The target was an Apea-like HEPN domain-containing protein.

Target sequence: MPHVEQHRGHIIAREKLPDDYPTNAHSAQFWEELGRTVAVFGFLEEMLGKAIFALTGMKEFDPDADPDALSEWIKTLEKTLTDQLGGLLFAYKKALAENDKTKGQDYEGLIDNLMNAKDIRNVLCHGSWGKPDDQGKTLPKFVNRKLAVFETLVDIDFLRATRKAVVGLACDVLDTVTSLGFQFPGSESPGQVIWPKQMNPPQGGE

Starting binder sequence: MTEKEREDNARKARMTEMLIRFFGLPDEILEALMKLDPLAGLILAIFYVMHVAKGGKMTFEEFAKENAPKAEKFAEKIRQ

The predicted pose of the binder on its target:
């Protein structure tokens, strides 16, 4: 029989993979910073869910006048509180627009910042991390549903700045409801009043 | 009780548990709510969470005494 050259398939030699493959290309500090940044997005989602509950639940429900109002709110709440960040942001924007105490106020900047943070969260959670360059920067491989490619180099400083910004956004979300007199769980009081206290100047240097 | 009714009841109970845990309330409250009709229990849970979120100071026992009849009335009306 003539010898036929065959192109053989191969399988991965699993025992030869480096420890922690494929995460072994970045430092432990990089993964710590990424992990902390992802965790802060979880906190933002918690604050959004609580804010939506507070903003949409302020109305009085009357079972005799409109029994369906509470039923519809329960269905909306169930769907919203199990949704991902994008759905939470849509519900939060709608809640602000429809609440008697927040409608007519300008939240466009806050919503824009939250939408930008959502885009970054999607990259950090779903992007694929190749090797960093010689400056510790990585372009994560990520394409969104509109086929747009993520083009920002990510390093430890980017992650720290993102985390700080997202903490600020979570506080801004909290402020939209505590300014109305709500008390979030884990707080000893309704939060800081909108008007400055007259007797206790800010601690530390101006 | 039909299978759909069992599934609907289980969903209400899971939502009640989610709300109690999401807002960090004690498991004793969840246990008390699970003894009620599932829809009435969910409605009472929602009312209590809102009471606490507004700075209300009633214990769950005090709140349930005043508000469980209203929650049961809502559940009855929703089923109609």
């Amino acid at each position: 029989m003539p010898h036929v050259e065959q192109h053989r398939g191969h399988i991965i030699a699993r025992e030869k993979l480096p420890d922690d493959y494929p995460t072994n290309a970045h430092s432990a500090q990089f993964w710590e910073e990424l992990g902390r940044t992802v965790a802060v997005f979880g906190f933002l989602e918690e604050m959004l869910g609580k804010a939506i509950f507070a903003l949409t639940g302020m109305k009085e429900f009357d079972p005799d006048a409109d029994p369906d109002a509470l039923s519809e709110w329960i269905k909306t709440l169930e769907k919203t509180l199990t949704d991902q960040l994008g759905g939470l942001l849509f519900a939060y924007k709608k809640a602000l627009a429809e609440n008697d105490k927040t409608k007519g106020q300008d939240y466009e900047g806050l919503i824009d910042n939250l939408m930008n943070a959502k885009d970054i969260r999607n990259v950090l959670c779903h992007g694929s991390w190749g090797k960093p360059d010689d400056q510790g920067k990585t372009l994560p491989k990520f394409v969104n549903r509109k086929l747009a490619v993520f083009e920002t180099l990510v390093d430890i400083d980017f992650l720290r700045a993102t985390r700080k910004a997202v903490v600020g956004l979570a506080c801004d979300v909290l402020d939209t409801v505590t300014s109305l007199g709500f008390q979030f769980p884990g707080s000893e009081s309704p939060g800081q009043v909108i008007w400055p206290k007259q007797m206790n100047p800010p601690q530390g240097g101006e | 009780m039909t299978e759909k009714e069992r599934e609907d009841n289980a969903r209400k109970a899971r939502m009640t548990e989610m709300l109690i845990r999401f807002f960090g309330l004690p498991d004793e409250i969840l246990e008390a709510l699970m003894k009620l009709d599932p829809l009435a229990g969910l409605i009472l849970a929602i009312f209590y969470v809102m009471h606490v979120a507004k700075g209300g100071k009633m214990t769950f026992e005090e709140f349930a005494k005043e508000n469980a009849p209203k929650a049961e009335k809502f559940a009855e009306k929703i089923r109609q």

All structures and shifts in binding described here were predicted by computation rather than measured.

## L25M

Leu25, in the loop after the binder's first helix, had no lasting contact with the target. With methionine there, the mutant was expected to be a stronger binder than the starting design, and it became the template for further changes. Met25 lay against target Trp195, suggesting that the longer, flexible side chain reached the indole ring more readily.

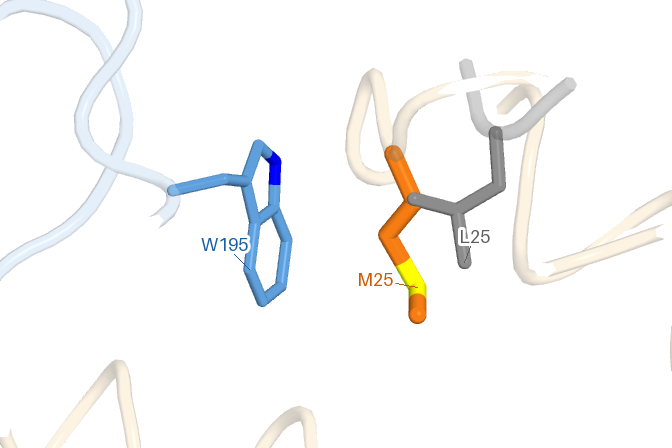
L25M is shown beside target Trp195, with the old side chain gray, the new one orange and target residues blue. The close-ups each come from a single predicted structure, whose polar contacts are dashed; the discussion ignores those that don't recur across predictions.

## K54L+K57L

Binder Lys54, in helix 3, rested on target Phe182, while Lys57 in the following loop grazed target Pro196. The double mutant was expected to be a weaker binder and was set aside. Leu54 still met target Phe182, but Leu57 had no stable partner. These small differences did not explain the decline, and neither change was tested alone.

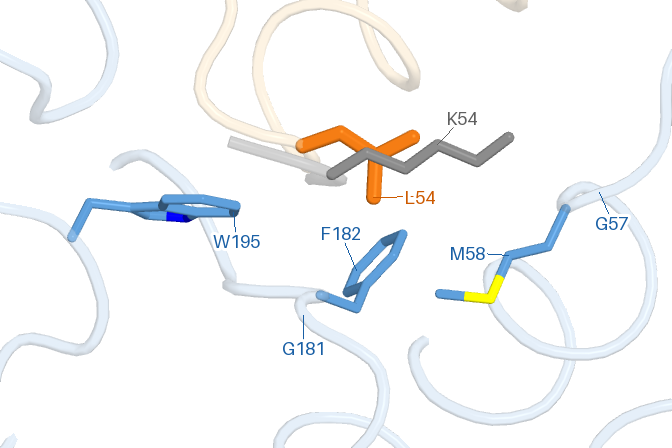
K54L is shown with target Gly57, Met58, Phe182 and Trp195.

## F23L

Phe23, in binder helix 1, contacted target Lys50, Phe53 and Trp195, with a backbone hydrogen bond to the last. Leucine was expected to give a weaker binder, so the template kept phenylalanine. Leu23 reached only target Phe53, probably because it lacked the breadth of an aromatic ring.

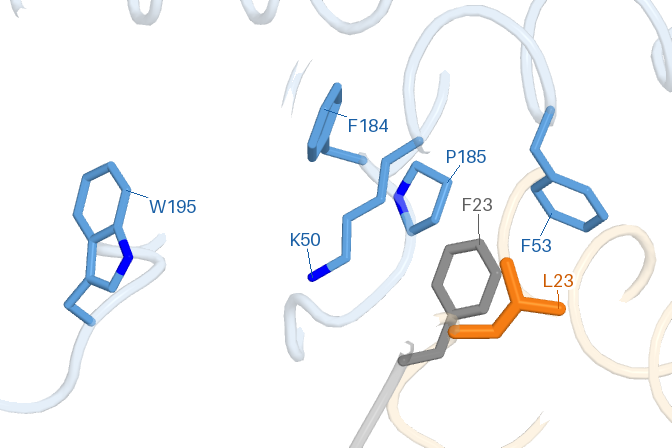
F23L is shown with target Lys50, Phe53, Pro185 and Trp195.

## F22S+P26I

Binder Phe22, in helix 1, lay against target Glu46, Gly49, Lys50 and Leu81, and the binder's loop residue Pro26 touched target Trp195. This mutant was expected to be a far weaker binder and was dropped. Ser22 made only a backbone hydrogen bond to target Lys50, Ile26 had no persistent contact, and binder Met15 lost target Leu77. Lost aromatic packing, a loop loosened by the removal of proline, or both could have been responsible.

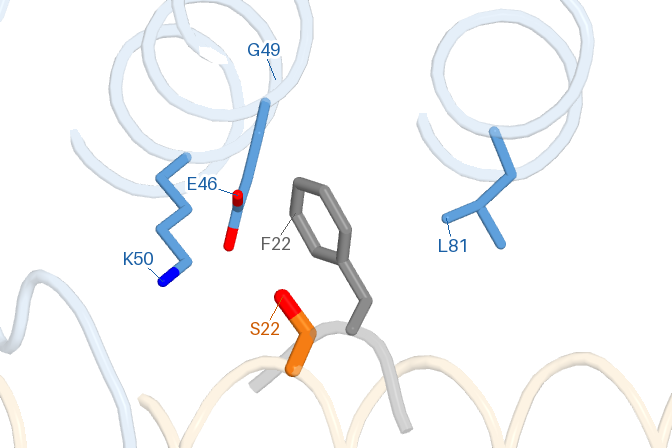
F22S is shown with target Glu46, Gly49, Lys50 and Leu81.

## K77V

In binder helix 4, Lys77 leaned on target Pro67. Predicted binding was about the same with valine, and the template stood. Val77 touched both Pro63 and Pro67 of the target, but the added nonpolar contact brought no evident benefit.

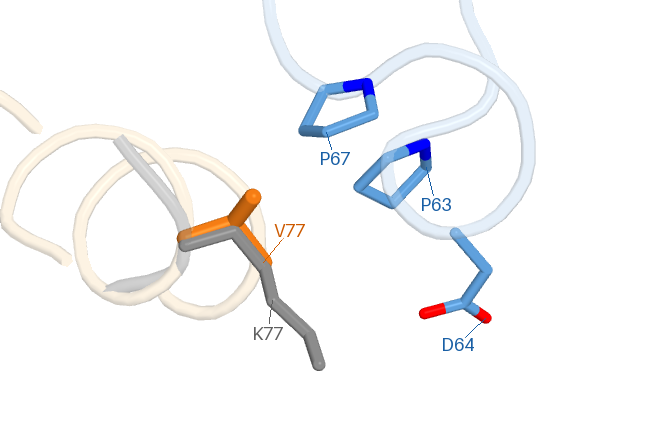
K77V is shown with target Pro63, Asp64 and Pro67.

## K12Y+A53L

Lys12, in binder helix 1, had no regular partner. Binder Ala53, in helix 3, touched target Phe182 and shared a main-chain hydrogen bond with target Gln183. Together the changes were expected to make a stronger binder, and both entered the template.

Leu53 preserved alanine's interactions and extended to target Phe53 and Pro185, whereas Tyr12 remained unengaged. Binder Arg11 and Leu19 also gained packing against target Glu78 and Phe53, respectively. Better filling of a hydrophobic recess by leucine was a plausible reason, although no mutant separated the two changes.

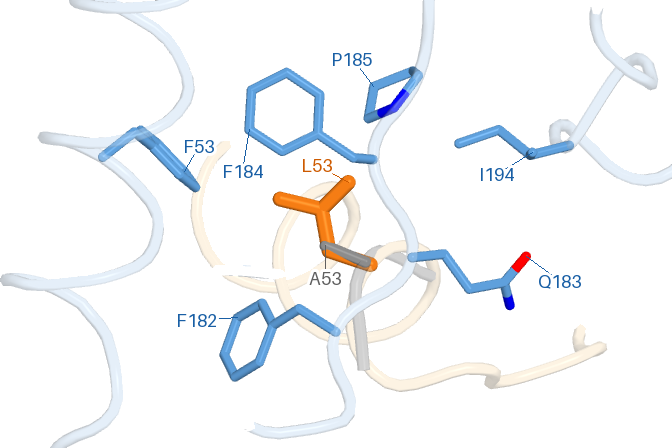
A53L is shown with target Phe53, Phe182, Gln183 and Pro185.

## M25L+K54F

The template's loop residue Met25 contacted target Trp195, and its helix 3 residue Lys54 contacted target Phe182. Replacing both was expected to yield a weaker binder, and neither change was kept. Phe54 reached target Met58 as well as Phe182. Leu25 still touched target Trp195, but binder Gly24 and Pro26 lost their hold on that residue, and binder Phe23 lost target Pro185. A less well seated loop was a likely cause, consistent with the earlier L25M result.

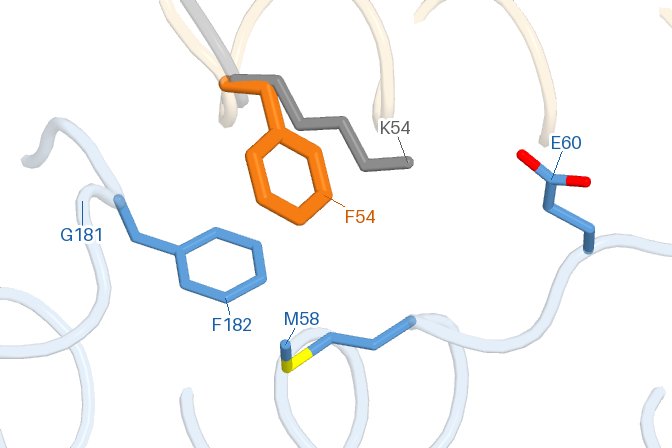
K54F is shown with target Met58, Glu60 and Phe182.

## K70H

Lys70, in binder helix 4, only brushed target Phe61. The histidine mutant was expected to be neither a stronger nor a weaker binder and was not adopted. His70 settled against target Pro63, a contact that apparently added little.

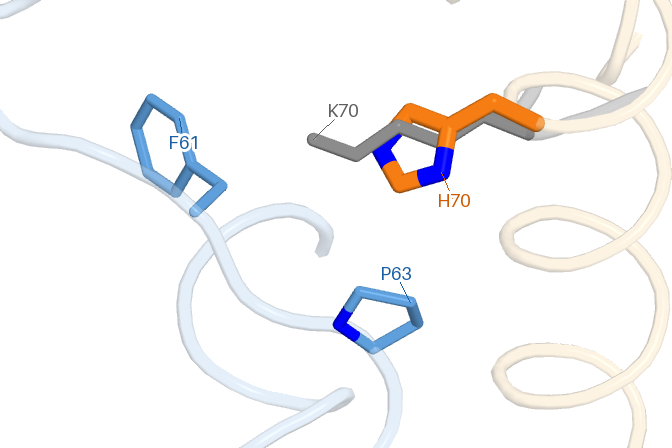
K70H is shown with target Phe61 and Pro63.

## F23S

In this template, binder Phe23 spanned target Lys50, Phe53, Pro185 and Trp195 and retained its backbone hydrogen bond to Trp195. A far weaker binder was expected with serine, and the change was rejected. Ser23 merely skimmed target Gly186, while binder Gly24, Met25 and Pro26 all lost contact with target Trp195. The ring therefore seemed both to supply packing and to position the following loop.

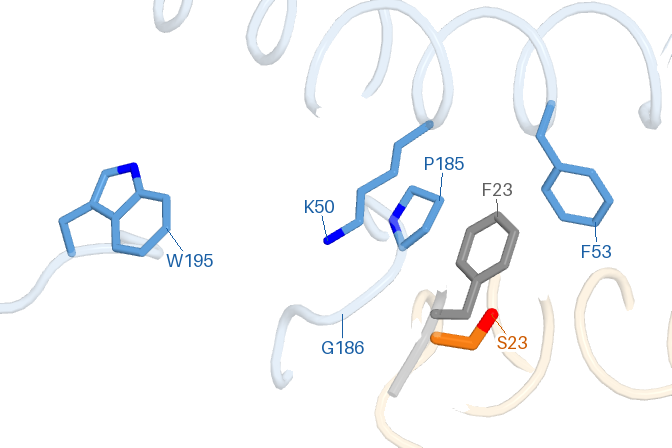
F23S is shown with target Lys50, Phe53, Pro185, Gly186 and Trp195.

## I46M

Ile46, in binder helix 3, sat against target Phe53, Trp73 and Leu77. The methionine mutant was expected to be a stronger binder and became the template. Met46 kept those partners and added target Ile74. Nearby, binder Phe47 gained target Phe61 and Trp73, and binder Met50 gained target Ala54, although binder Leu53 lost target Phe53 and Phe182. An unbranched side chain may have let helix 3 fit this hydrophobic surface more closely.

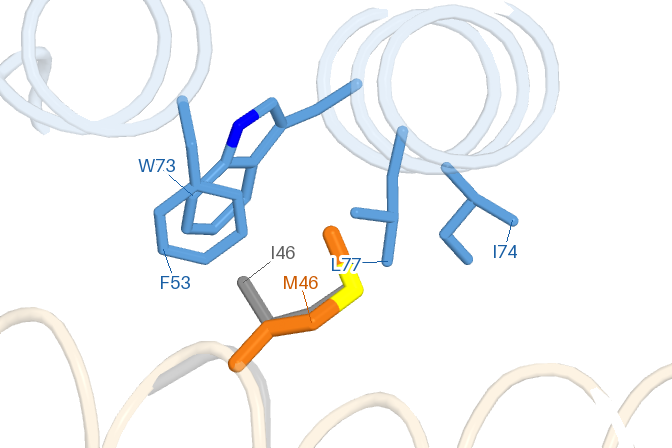
I46M is shown with target Phe53, Trp73, Ile74 and Leu77.

## M18R

Binder Met18, in helix 1, touched target Leu81. Arginine left predicted binding essentially unchanged and was not carried forward. Arg18 met the same leucine, presumably using the aliphatic part of its side chain as methionine had.

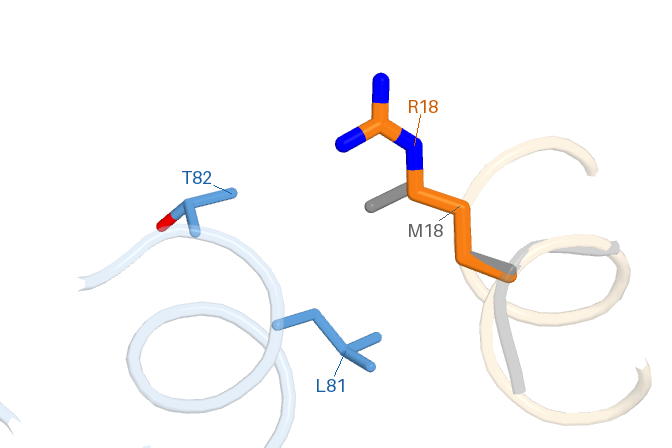
M18R is shown with target Leu81 and Thr82.

## K54F

Binder Lys54, lying on target Phe182, was now changed alone. The mutant was expected to bind about as well as the template, which was retained. Phe54 contacted the same target ring, while small gains and losses appeared elsewhere. This pointed to M25L as the likelier liability in M25L+K54F, although the template had since changed.

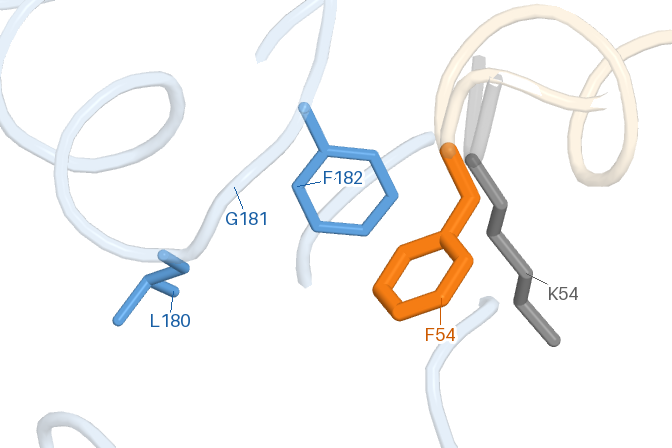
K54F is shown with target Leu180, Gly181 and Phe182.

## F22N

Phe22 of binder helix 1 still covered target Glu46, Gly49, Lys50 and Leu81. With asparagine, the mutant was expected to be a comparable binder, and the template stayed as it was. Asn22 exchanged that packing for a backbone hydrogen bond to target Lys50, and binder Met15 picked up target Leu81, perhaps in compensation. The ring thus appeared dispensable, suggesting that the large penalty of F22S+P26I arose from P26I, from serine specifically, or from their combination.

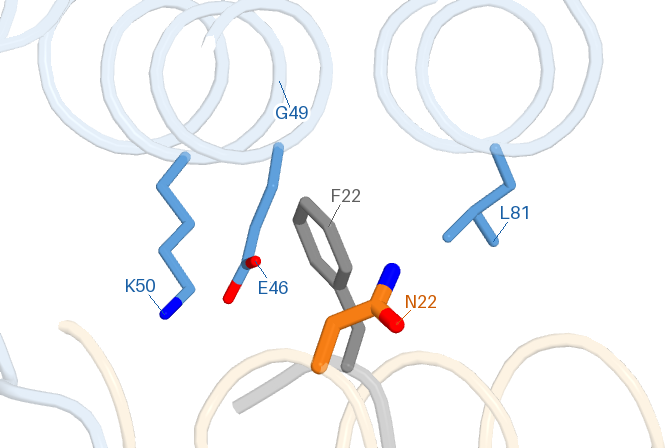
F22N is shown with target Glu46, Gly49, Lys50 and Leu81.

## T59Y

Thr59, in the loop before binder helix 4, contacted target Gln198. Tyrosine made no appreciable difference to expected binding and was not kept. Tyr59 lay along target Pro196, Lys197 and Pro201, but binder Gly24, Phe47 and Val52 lost their respective contacts with target Trp195, Phe61 and Pro196. The gains and losses may have cancelled.

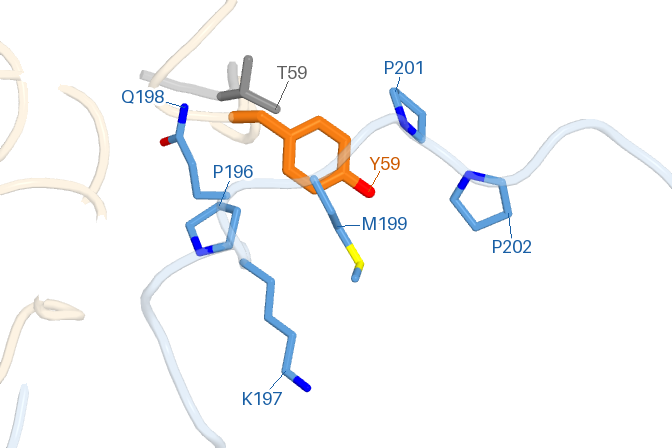
T59Y is shown with target Pro196, Lys197, Gln198 and Pro201.

## K57R+F74D

The binder's loop residue Lys57 lightly touched target Pro196, while its Phe74, in helix 4, met target Phe61, Asp62, Pro63 and Leu70. A binder of similar strength was expected, and the template remained in place. Arg57 stayed as marginal as lysine, and Asp74 retained only target Leu70. Binder Lys73 lost target Pro63 and its salt bridge to target Asp64, and binder Thr59 lost target Gln198. Tolerance of these losses suggested that the target loop around Pro63 contributed little.

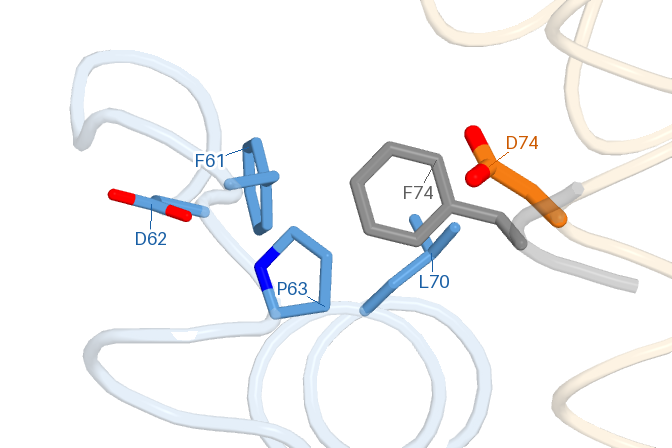
F74D is shown with target Phe61, Asp62, Pro63 and Leu70.

## K77L

In this template, Lys77 of binder helix 4 formed a salt bridge with target Asp64. The leucine mutant was expected to be an equivalent binder and was not taken further. Leu77 rested on target Pro63 instead. As with valine, a nonpolar side chain was tolerated, perhaps because a salt bridge open to water offers little net stabilization.

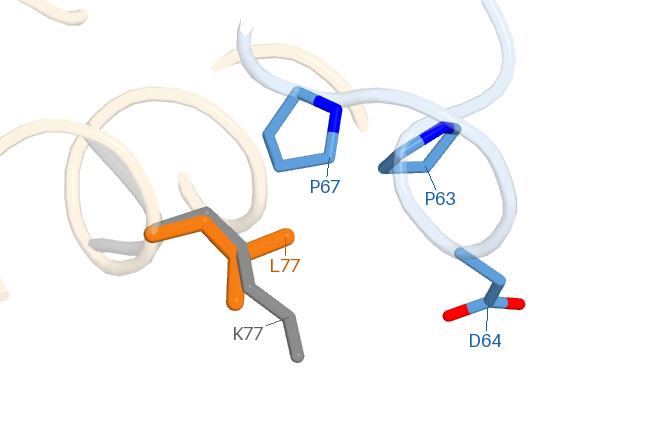
K77L is shown with target Pro63, Asp64 and Pro67.

## F23W

Binder Phe23 bridged target Lys50, Phe53, Pro185 and Trp195, with its backbone hydrogen bond to Trp195 intact. Predicted binding held steady with tryptophan, so phenylalanine was retained. Trp23 reproduced all of these interactions. Set beside leucine and serine, it suggested that the site called for a large aromatic side chain.

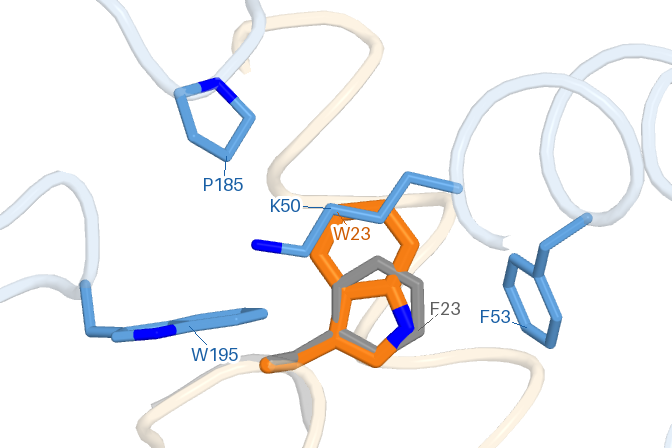
F23W is shown with target Lys50, Phe53, Pro185 and Trp195.

## The final design

The best design was the template reached with I46M, carrying K12Y+L25M+I46M+A53L. It was expected to be a far stronger binder than the starting design, and its interface was modelled with confidence.

Final binder sequence: MTEKEREDNARYARMTEMLIRFFGMPDEILEALMKLDPLAGLILAMFYVMHVLKGGKMTFEEFAKENAPKAEKFAEKIRQ

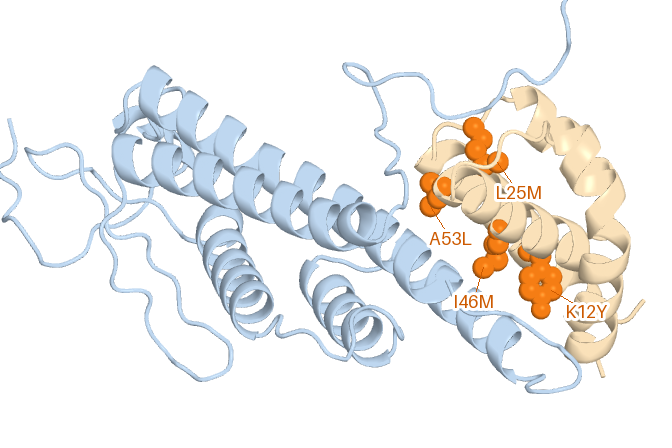
The final complex is shown with the target pale blue, the binder pale orange and the side chains that differ from the start as orange spheres.

The predictions favored a hydrophobic binder face covering target Phe53, Trp73, Ile74, Leu77, Pro185 and Trp195. On the binder, this meant phenylalanine or tryptophan at position 23, methionine at 25 against target Trp195, and methionine at 46 against the target's helices. Leucine at binder position 53, hydrogen-bonded through its backbone to target Gln183, was also favored, though only tested together with Tyr12.

The changes to avoid were a smaller, nonaromatic residue at binder position 23 and the pairs F22S+P26I, M25L+K54F and K54L+K57L, the first two of which cost loop contacts with target Trp195. Binder positions 18, 59, 70, 74 and 77 accepted the replacements tried without predicted gain, as did 22 with asparagine and 54 with phenylalanine. Overall, the predictions rewarded a close fit around the target's aromatic residues more than extra contacts near its Pro63 loop.